Nanobody mutations at a surface of a Parabasalia GNAT family acetyltransferase

The site on this GNAT family acetyltransferase from Parabasalia posed a mixed chemical problem. Prolines and aromatic rings lay among charged side chains and exposed loop backbone, so a binder had to cover nonpolar surface while finding partners for any polar groups it shielded from water.

Target sequence: MLRHLTVRPGRFSDGDFVKTQIIKLSLLAEGFKTMPKIRGIDETWKKIINDPKSPVFIAEENGKPVCACTTSLNYQLHRGGEVLYIQELSVDESARKSGAGKAILEALEKYCKEKGIVAIDLTQPPPKSGYDEIRNKFYQKNGYELTGMGRTKEFQHNFVFE

Starting nanobody sequence: EVQLVESGGGLVQAGGSLRLSCAASGSISNLYDEGWYRQAPGKQRVVVASIDTFFFTEYSNSVKGRFTISRDNAKNTVYLQMNSLKPEDTAVYYCWLQLRNDTKYWGQGTQVTVSS

Here is the predicted structure of the unmutated complex.
Amino acid sequence: MLRHLTVRPGRFSDGDFVKTQIIKLSLLAEGFKTMPKIRGIDETWKKIINDPKSPVFIAEENGKPVCACTTSLNYQLHRGGEVLYIQELSVDESARKSGAGKAILEALEKYCKEKGIVAIDLTQPPPKSGYDEIRNKFYQKNGYELTGMGRTKEFQHNFVFE
Amino acid sequence: EVQLVESGGGLVQAGGSLRLSCAASGSISNLYDEGWYRQAPGKQRVVVASIDTFFFTEYSNSVKGRFTISRDNAKNTVYLQMNSLKPEDTAVYYCWLQLRNDTKYWGQGTQVTVSS
Repeated sequence: MLRHLTVRPGRFSDGDFVKTQIIKLSLLAEGFKTMPKIRGIDETWKKIINDPKSPVFIAEENGKPVCACTTSLNYQLHRGGEVLYIQELSVDESARKSGAGKAILEALEKYCKEKGIVAIDLTQPPPKSGYDEIRNKFYQKNGYELTGMGRTKEFQHNFVFE
Repeated sequence: EVQLVESGGGLVQAGGSLRLSCAASGSISNLYDEGWYRQAPGKQRVVVASIDTFFFTEYSNSVKGRFTISRDNAKNTVYLQMNSLKPEDTAVYYCWLQLRNDTKYWGQGTQVTVSS
């Protein structure tokens, strides 16, 4: 039986699912040994929900959330328009290889086309595991090109453990 | 606060068409989705159609291909175009509007009656 995937906007009551997915993603992406907590995650979720420039995309399988994607919209002068930035994209382990990640990308692209958004951007952290290779291939297969390096200067470190 | 006003209901013969409107007034920020429920006499309310801010629509199986939901953002109005109406479509139709913060609003309903 083929799985039925749909994509919808996120809402406040998706918070437990989204926050759980983002914490799991952070464990993998940062190479942590134990599950982190994120100081400020609840207040940041409230800010995302109240910000029309922070759309959230939820993929569902048979009515159950299985993938979360947080985004932001920003203007870029050199692009001459608005760009959608993928902040986080996490497929729940129960739905890996279901096509949920691709369904999200298709929804983002449809959204961008309808809104006149000129590009989708994202930043991948440096490779730390085989998961990074799978993620890199995922974006490459879907037409996302490498365009440069990212740089970060951190002023607060909000990962906490216990 | 948001107020929803439905219009466009009435009596129509089977095979006919109606267009329902749901106009929203008041302060709307961060819309999540809108849609229509219907309730036939002695039955539970069931979702008929919805439209979200990503332009995705959903329809119940009983109305797919016959009903079309759409939105006019300039007028803060959602429409339900109902074609090829059947007596089974007879119900009170209610619109709803939900915000991203989960707040939900309902209209008072408009009667649709489809005669054989």

All structures and effects on binding were computed predictions, and none was measured. Residues were numbered sequentially along each chain, without an antibody numbering scheme.

All three of the starting nanobody's binding loops, CDR1 to CDR3, met the target. In CDR1, Asn30 touched target Asn50, and Tyr32 lay along target Arg8 to Arg11. CDR2 presented Asp52 and three consecutive phenylalanines, while Arg100 and Asp102 in CDR3 engaged the region around target Phe12.

1. The first candidate changed binder aspartate 102 to threonine. The aspartate had formed a salt bridge with target Arg11, rested against Phe12 and Ser13, and hydrogen-bonded to Ser13's backbone and side chain. The mutation was predicted to diminish binding sharply and was dropped. No reliable bound arrangement emerged, perhaps because a hydroxyl could not accept hydrogen bonds as the carboxylate had.

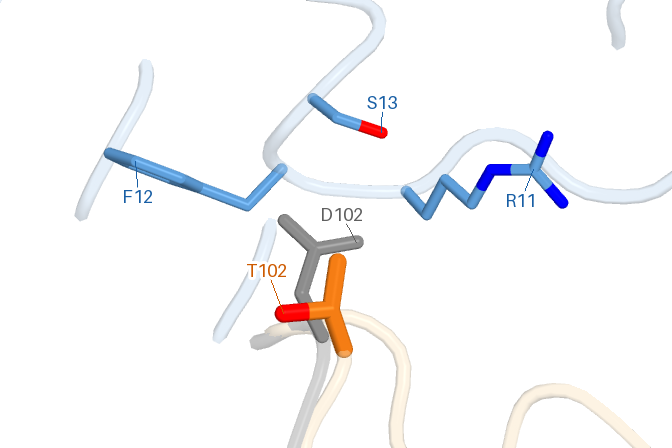
Aspartate 102 to threonine, with the old side chain gray, the new one orange, and target Arg11, Phe12 and Ser13 blue. Each close-up shows one of several predicted models, with close polar atoms joined by dashes; some don't hold up in repeat predictions, and the text doesn't count them.

2. Mutating binder aspartate 102 to glycine removed the same side chain from beside target Arg11, Phe12 and Ser13. Predicted binding fell steeply, so the starting design was retained. The complex could not be modelled with confidence, suggesting that extra room and flexibility did not replace the polar contacts.

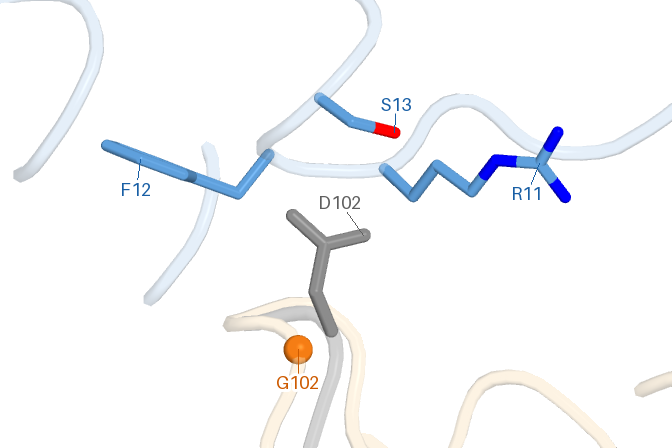
Aspartate 102 to glycine, beside target Arg11, Phe12 and Ser13.

3. This candidate changed binder asparagine 30 to threonine. The asparagine had leaned on target Asn50 and hydrogen-bonded to its backbone. The mutation was predicted to boost binding and was carried forward. Thr30 kept the packing without the hydrogen bond, and binder Asp102 lost its salt bridge to target Arg11. These losses did not explain the gain, although branched threonine may have steadied CDR1.

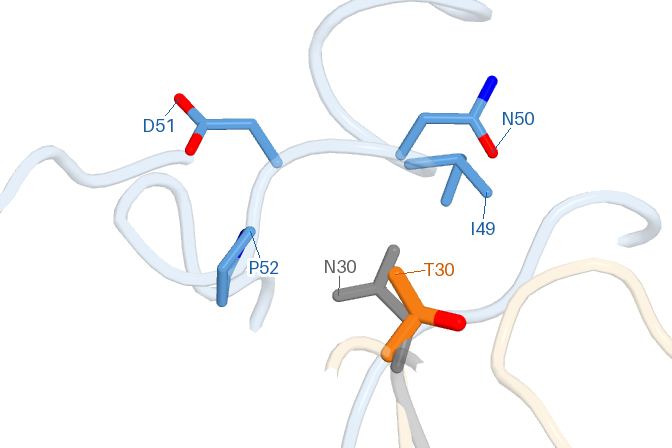
Asparagine 30 to threonine, near target Ile49, Asn50, Asp51 and Pro52.

4. Binder aspartate 102 to tyrosine replaced a residue that still touched target Phe12 and hydrogen-bonded to Ser13. Against the best design so far, this was predicted to diminish binding greatly, and aspartate stayed. The nanobody's placement became uncertain. A large neutral ring probably could not reproduce the bonds to Ser13.

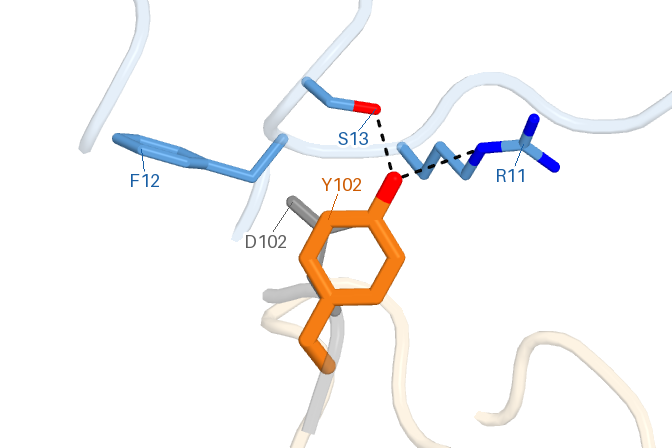
Aspartate 102 to tyrosine, with target Arg11, Phe12 and Ser13.

5. Next came binder asparagine 101 to serine, at a CDR3 position that only grazed target Phe12 and Ile49. A predicted boost in binding made this the best design so far. Serine brushed the same residues, leaving the gain unexplained by contacts; its smaller size may have suited the loop between binder Arg100 and Asp102.

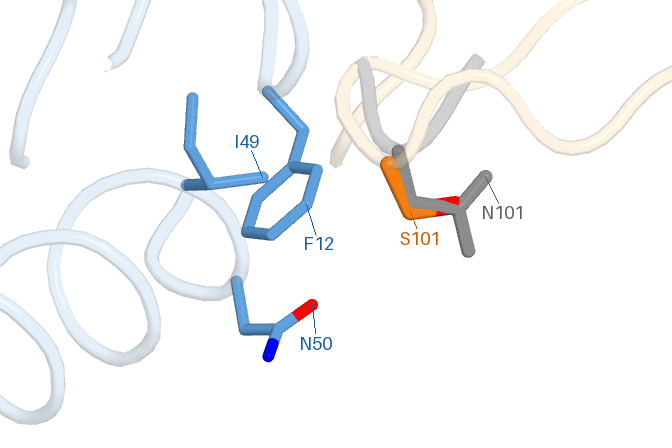
Asparagine 101 to serine, near target Phe12, Ile49 and Asn50.

6. In CDR2, binder threonine 53 to serine removed a methyl group from a residue in marginal contact with target Pro9. The mutation was predicted to boost binding and was kept. Contact with Pro9 remained faint, so any benefit may have arisen within the loop itself.

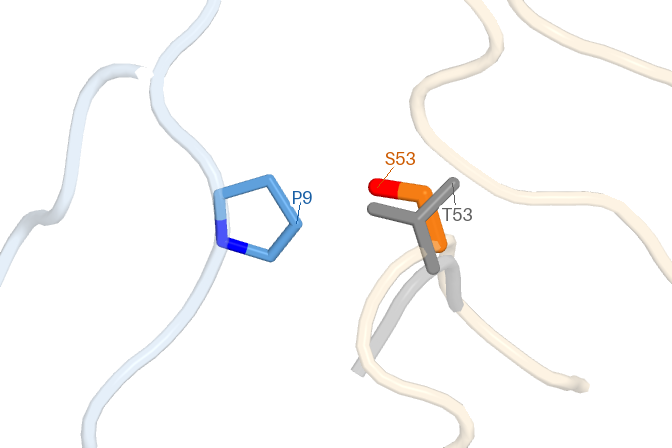
Threonine 53 to serine, beside target Pro9.

7. This candidate changed binder arginine 100 to valine. The arginine had lain against target Ile49, hydrogen-bonded to the backbone of Ile48, Asp51 and Ser54, and paired its own backbone with that of Phe12. Predicted binding diminished markedly, and the mutation was discarded. Val100 kept only the backbone bond to Phe12. Binder Ser29 and Thr30 also lost their packing, and new contacts from binder Tyr32, Phe54 and Phe56 did not compensate. Arginine's reach and hydrogen-bond donors probably secured that side of the interface.

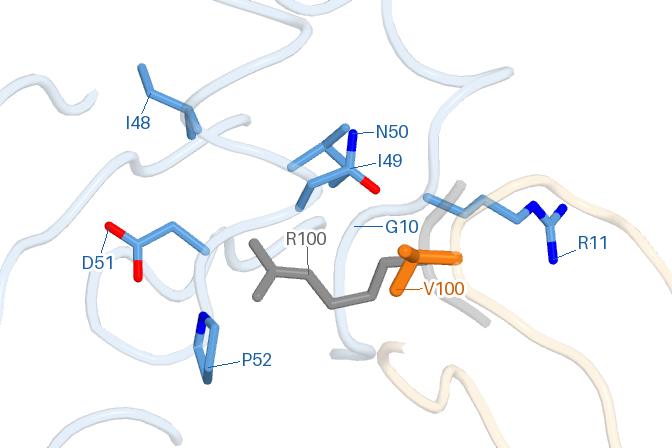
Arginine 100 to valine, with target Gly10, Arg11 and Ile48 through Pro52.

8. Binder serine 101 to histidine altered a residue that lightly touched target Phe12, Ile49 and Asn50. It was predicted to diminish binding severely, so serine remained. No dependable complex was obtained. With serine favored over asparagine and histidine faring poorly, limited space was a plausible cause.

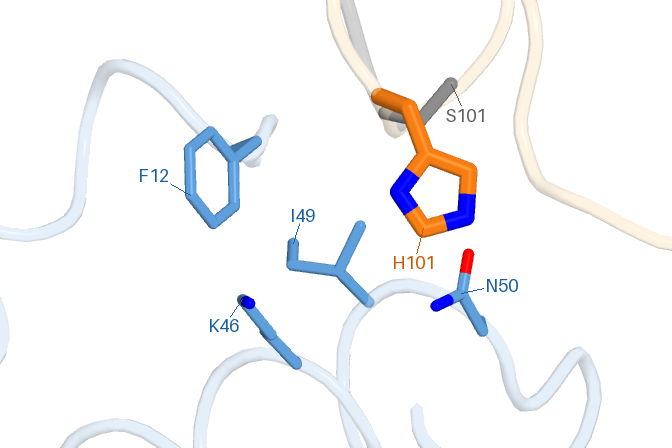
Serine 101 to histidine, overlaid on the earlier design's pose, with target Phe12, Lys46, Ile49 and Asn50.

9. In CDR1, binder serine 29 to alanine removed the hydroxyl from a residue resting on target Pro52. Predicted binding was essentially unchanged, and the candidate was set aside. Alanine kept the contact, which apparently needed no hydroxyl.

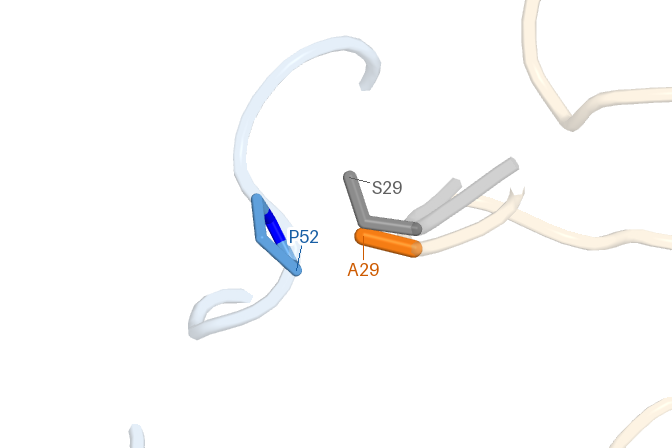
Serine 29 to alanine, beside target Pro52.

10. Binder lysine 104 to glutamate reversed the charge of a CDR3 residue with no persistent target contact. The mutation was predicted to leave binding about level and was not adopted here. Glutamate likewise found no lasting partner, which probably explained the tolerance.

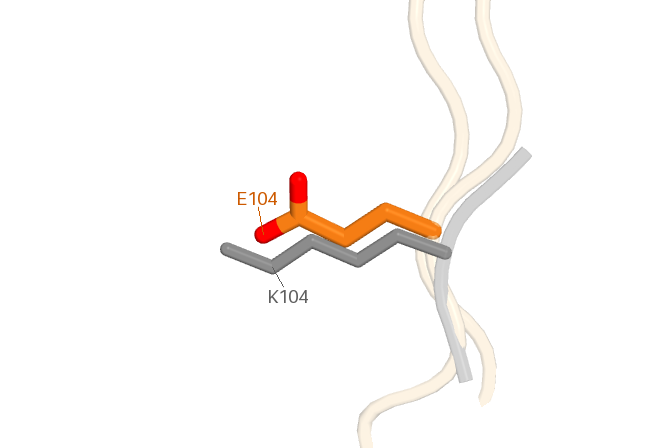
Lysine 104 to glutamate, with no target residue close enough to draw.

11. Binder serine 29 to histidine introduced a ring where serine had met target Pro52. Modelled binding held roughly steady, and the best design so far stood. His29 still touched Pro52, while binder Phe55 and Asp102 gained packing against target Glu114 and Arg11, respectively. Position 29 appeared to accept varied sizes, and added contacts brought no evident benefit.

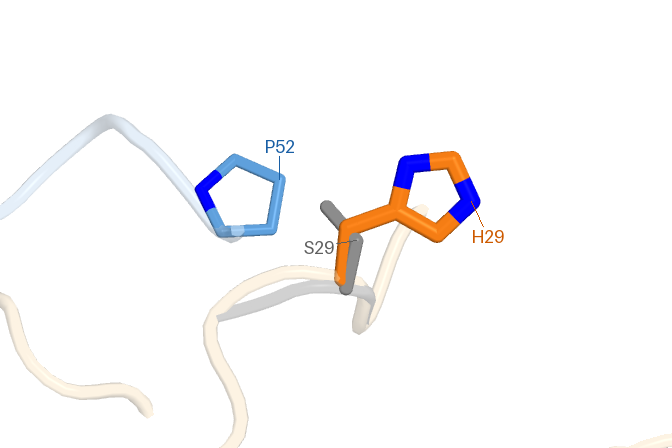
Serine 29 to histidine, beside target Pro52.

12. This candidate combined four binder mutations: serine 29 to alanine, aspartate 33 to alanine, phenylalanine 56 to glycine and lysine 104 to glutamate. Only Ser29 had a steady contact, with target Pro52; Phe56 no longer held its initial contacts with target Val7, Ala107 and Lys110. The combination was predicted to boost binding, and all four were carried forward. Ala29 stayed on Pro52, the other three made no lasting contact, and binder Gln98 gained a hydrogen bond to target Arg11. The mutations at 29 and 104 had been neutral alone, hinting at a role for position 33 in CDR1 or 56 in CDR2, but no single mutation could be credited.

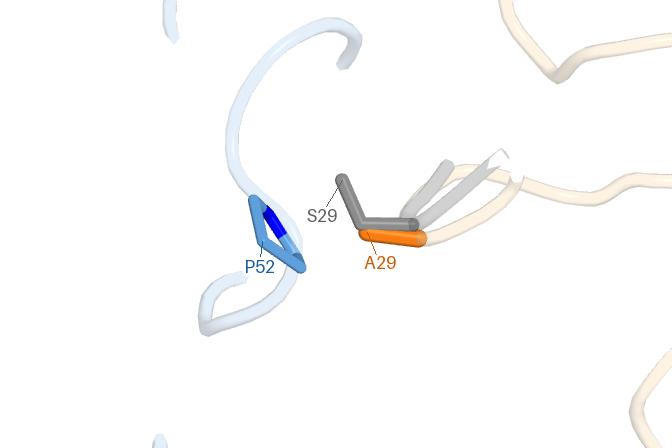
Serine 29 to alanine, shown with target Pro52.

13. Another candidate combined binder threonine 30 to methionine, aspartate 52 to tyrosine, arginine 100 to leucine and aspartate 102 to tryptophan. Thr30 had touched target Asn50 and Pro52, and Asp52 had touched target Pro9. Arg100 had bonded to the target backbone at Phe12, Ile48, Asp51 and Ser54, and Asp102 to target Ser13. The set was predicted to diminish binding drastically and was rejected. Its contacts could not be assigned reliably. Losing both polar CDR3 side chains was a likely cause, though individual effects were not separable.

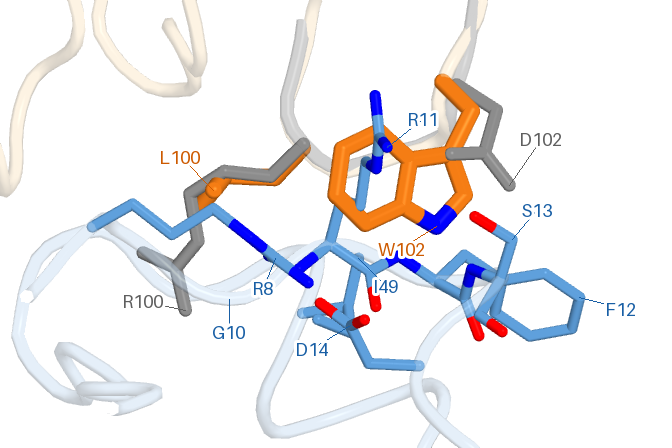
Arginine 100 to leucine and aspartate 102 to tryptophan, overlaid on the earlier design's pose, with target Arg8, Gly10 through Asp14, and Ile49.

14. Binder isoleucine 28 to threonine made a CDR1 position without stable target contact more polar. Little changed in predicted binding, so isoleucine was kept. Threonine did not engage the target either, suggesting that this position contributed little to the interface.

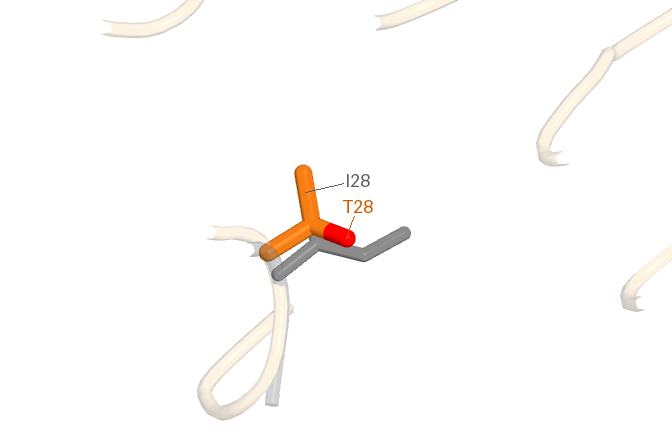
Isoleucine 28 to threonine, with no target residue near enough to show.

15. Binder aspartate 102 to leucine put a nonpolar side chain of similar shape where aspartate had touched target Phe12 and bonded to Ser13. This was predicted to diminish binding strongly and was not kept. No trustworthy placement resulted. As with the other replacements here, the missing carboxylate seemed to matter more than size.

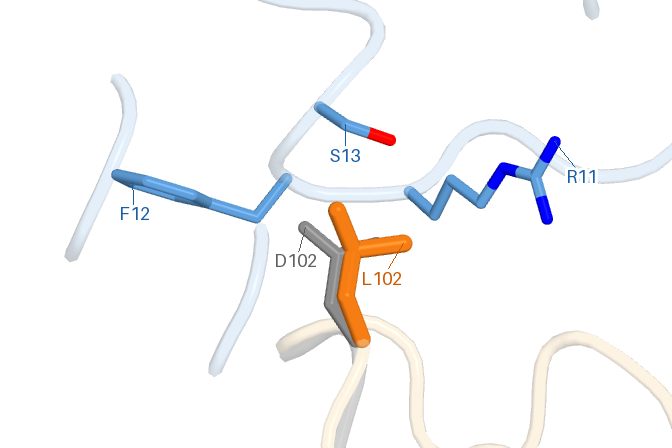
Aspartate 102 to leucine, overlaid on the earlier design's pose, with target Arg11, Phe12 and Ser13.

Candidate 12 was the best overall and was predicted to bind far better than the starting nanobody, with a confidently modelled interface. Its new residues were Ala29, Thr30, Ala33, Ser53, Gly56, Ser101 and Glu104.

Final sequence: EVQLVESGGGLVQAGGSLRLSCAASGSIATLYAEGWYRQAPGKQRVVVASIDSFFGTEYSNSVKGRFTISRDNAKNTVYLQMNSLKPEDTAVYYCWLQLRSDTEYWGQGTQVTVSS

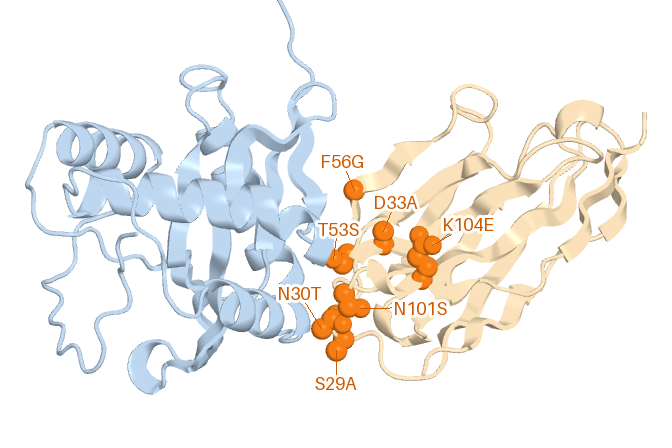
The final complex, with the target pale blue, the binder pale orange and side chains that differ from the start as orange spheres.

The predictions favored a binder anchored by two polar CDR3 residues: a long hydrogen-bond donor, Arg100, reaching the target backbone at Ile48, Asp51 and Ser54, and a compact acceptor, Asp102, at target Ser13. Alongside them, binder Gln98 bonded to target Arg11, whose salt bridge to Asp102 appeared dispensable. Aromatic packing came from binder Tyr32, over target Pro9 to Arg11, and binder Phe54, against target Arg8, Pro9, Phe57 and Tyr111, although neither position was varied. Binder Asp52 also rested on target Pro9.

Around this core, the predictions favored small residues on the binder: threonine at 30, against target Asn50 and Pro52, and serine at 53 and 101. Positions 28, 29 and 104 tolerated the mutations tried. The predictions argued against a bulky residue at 101, a shorter nonpolar side chain at 100, and removal of the carboxylate at 102.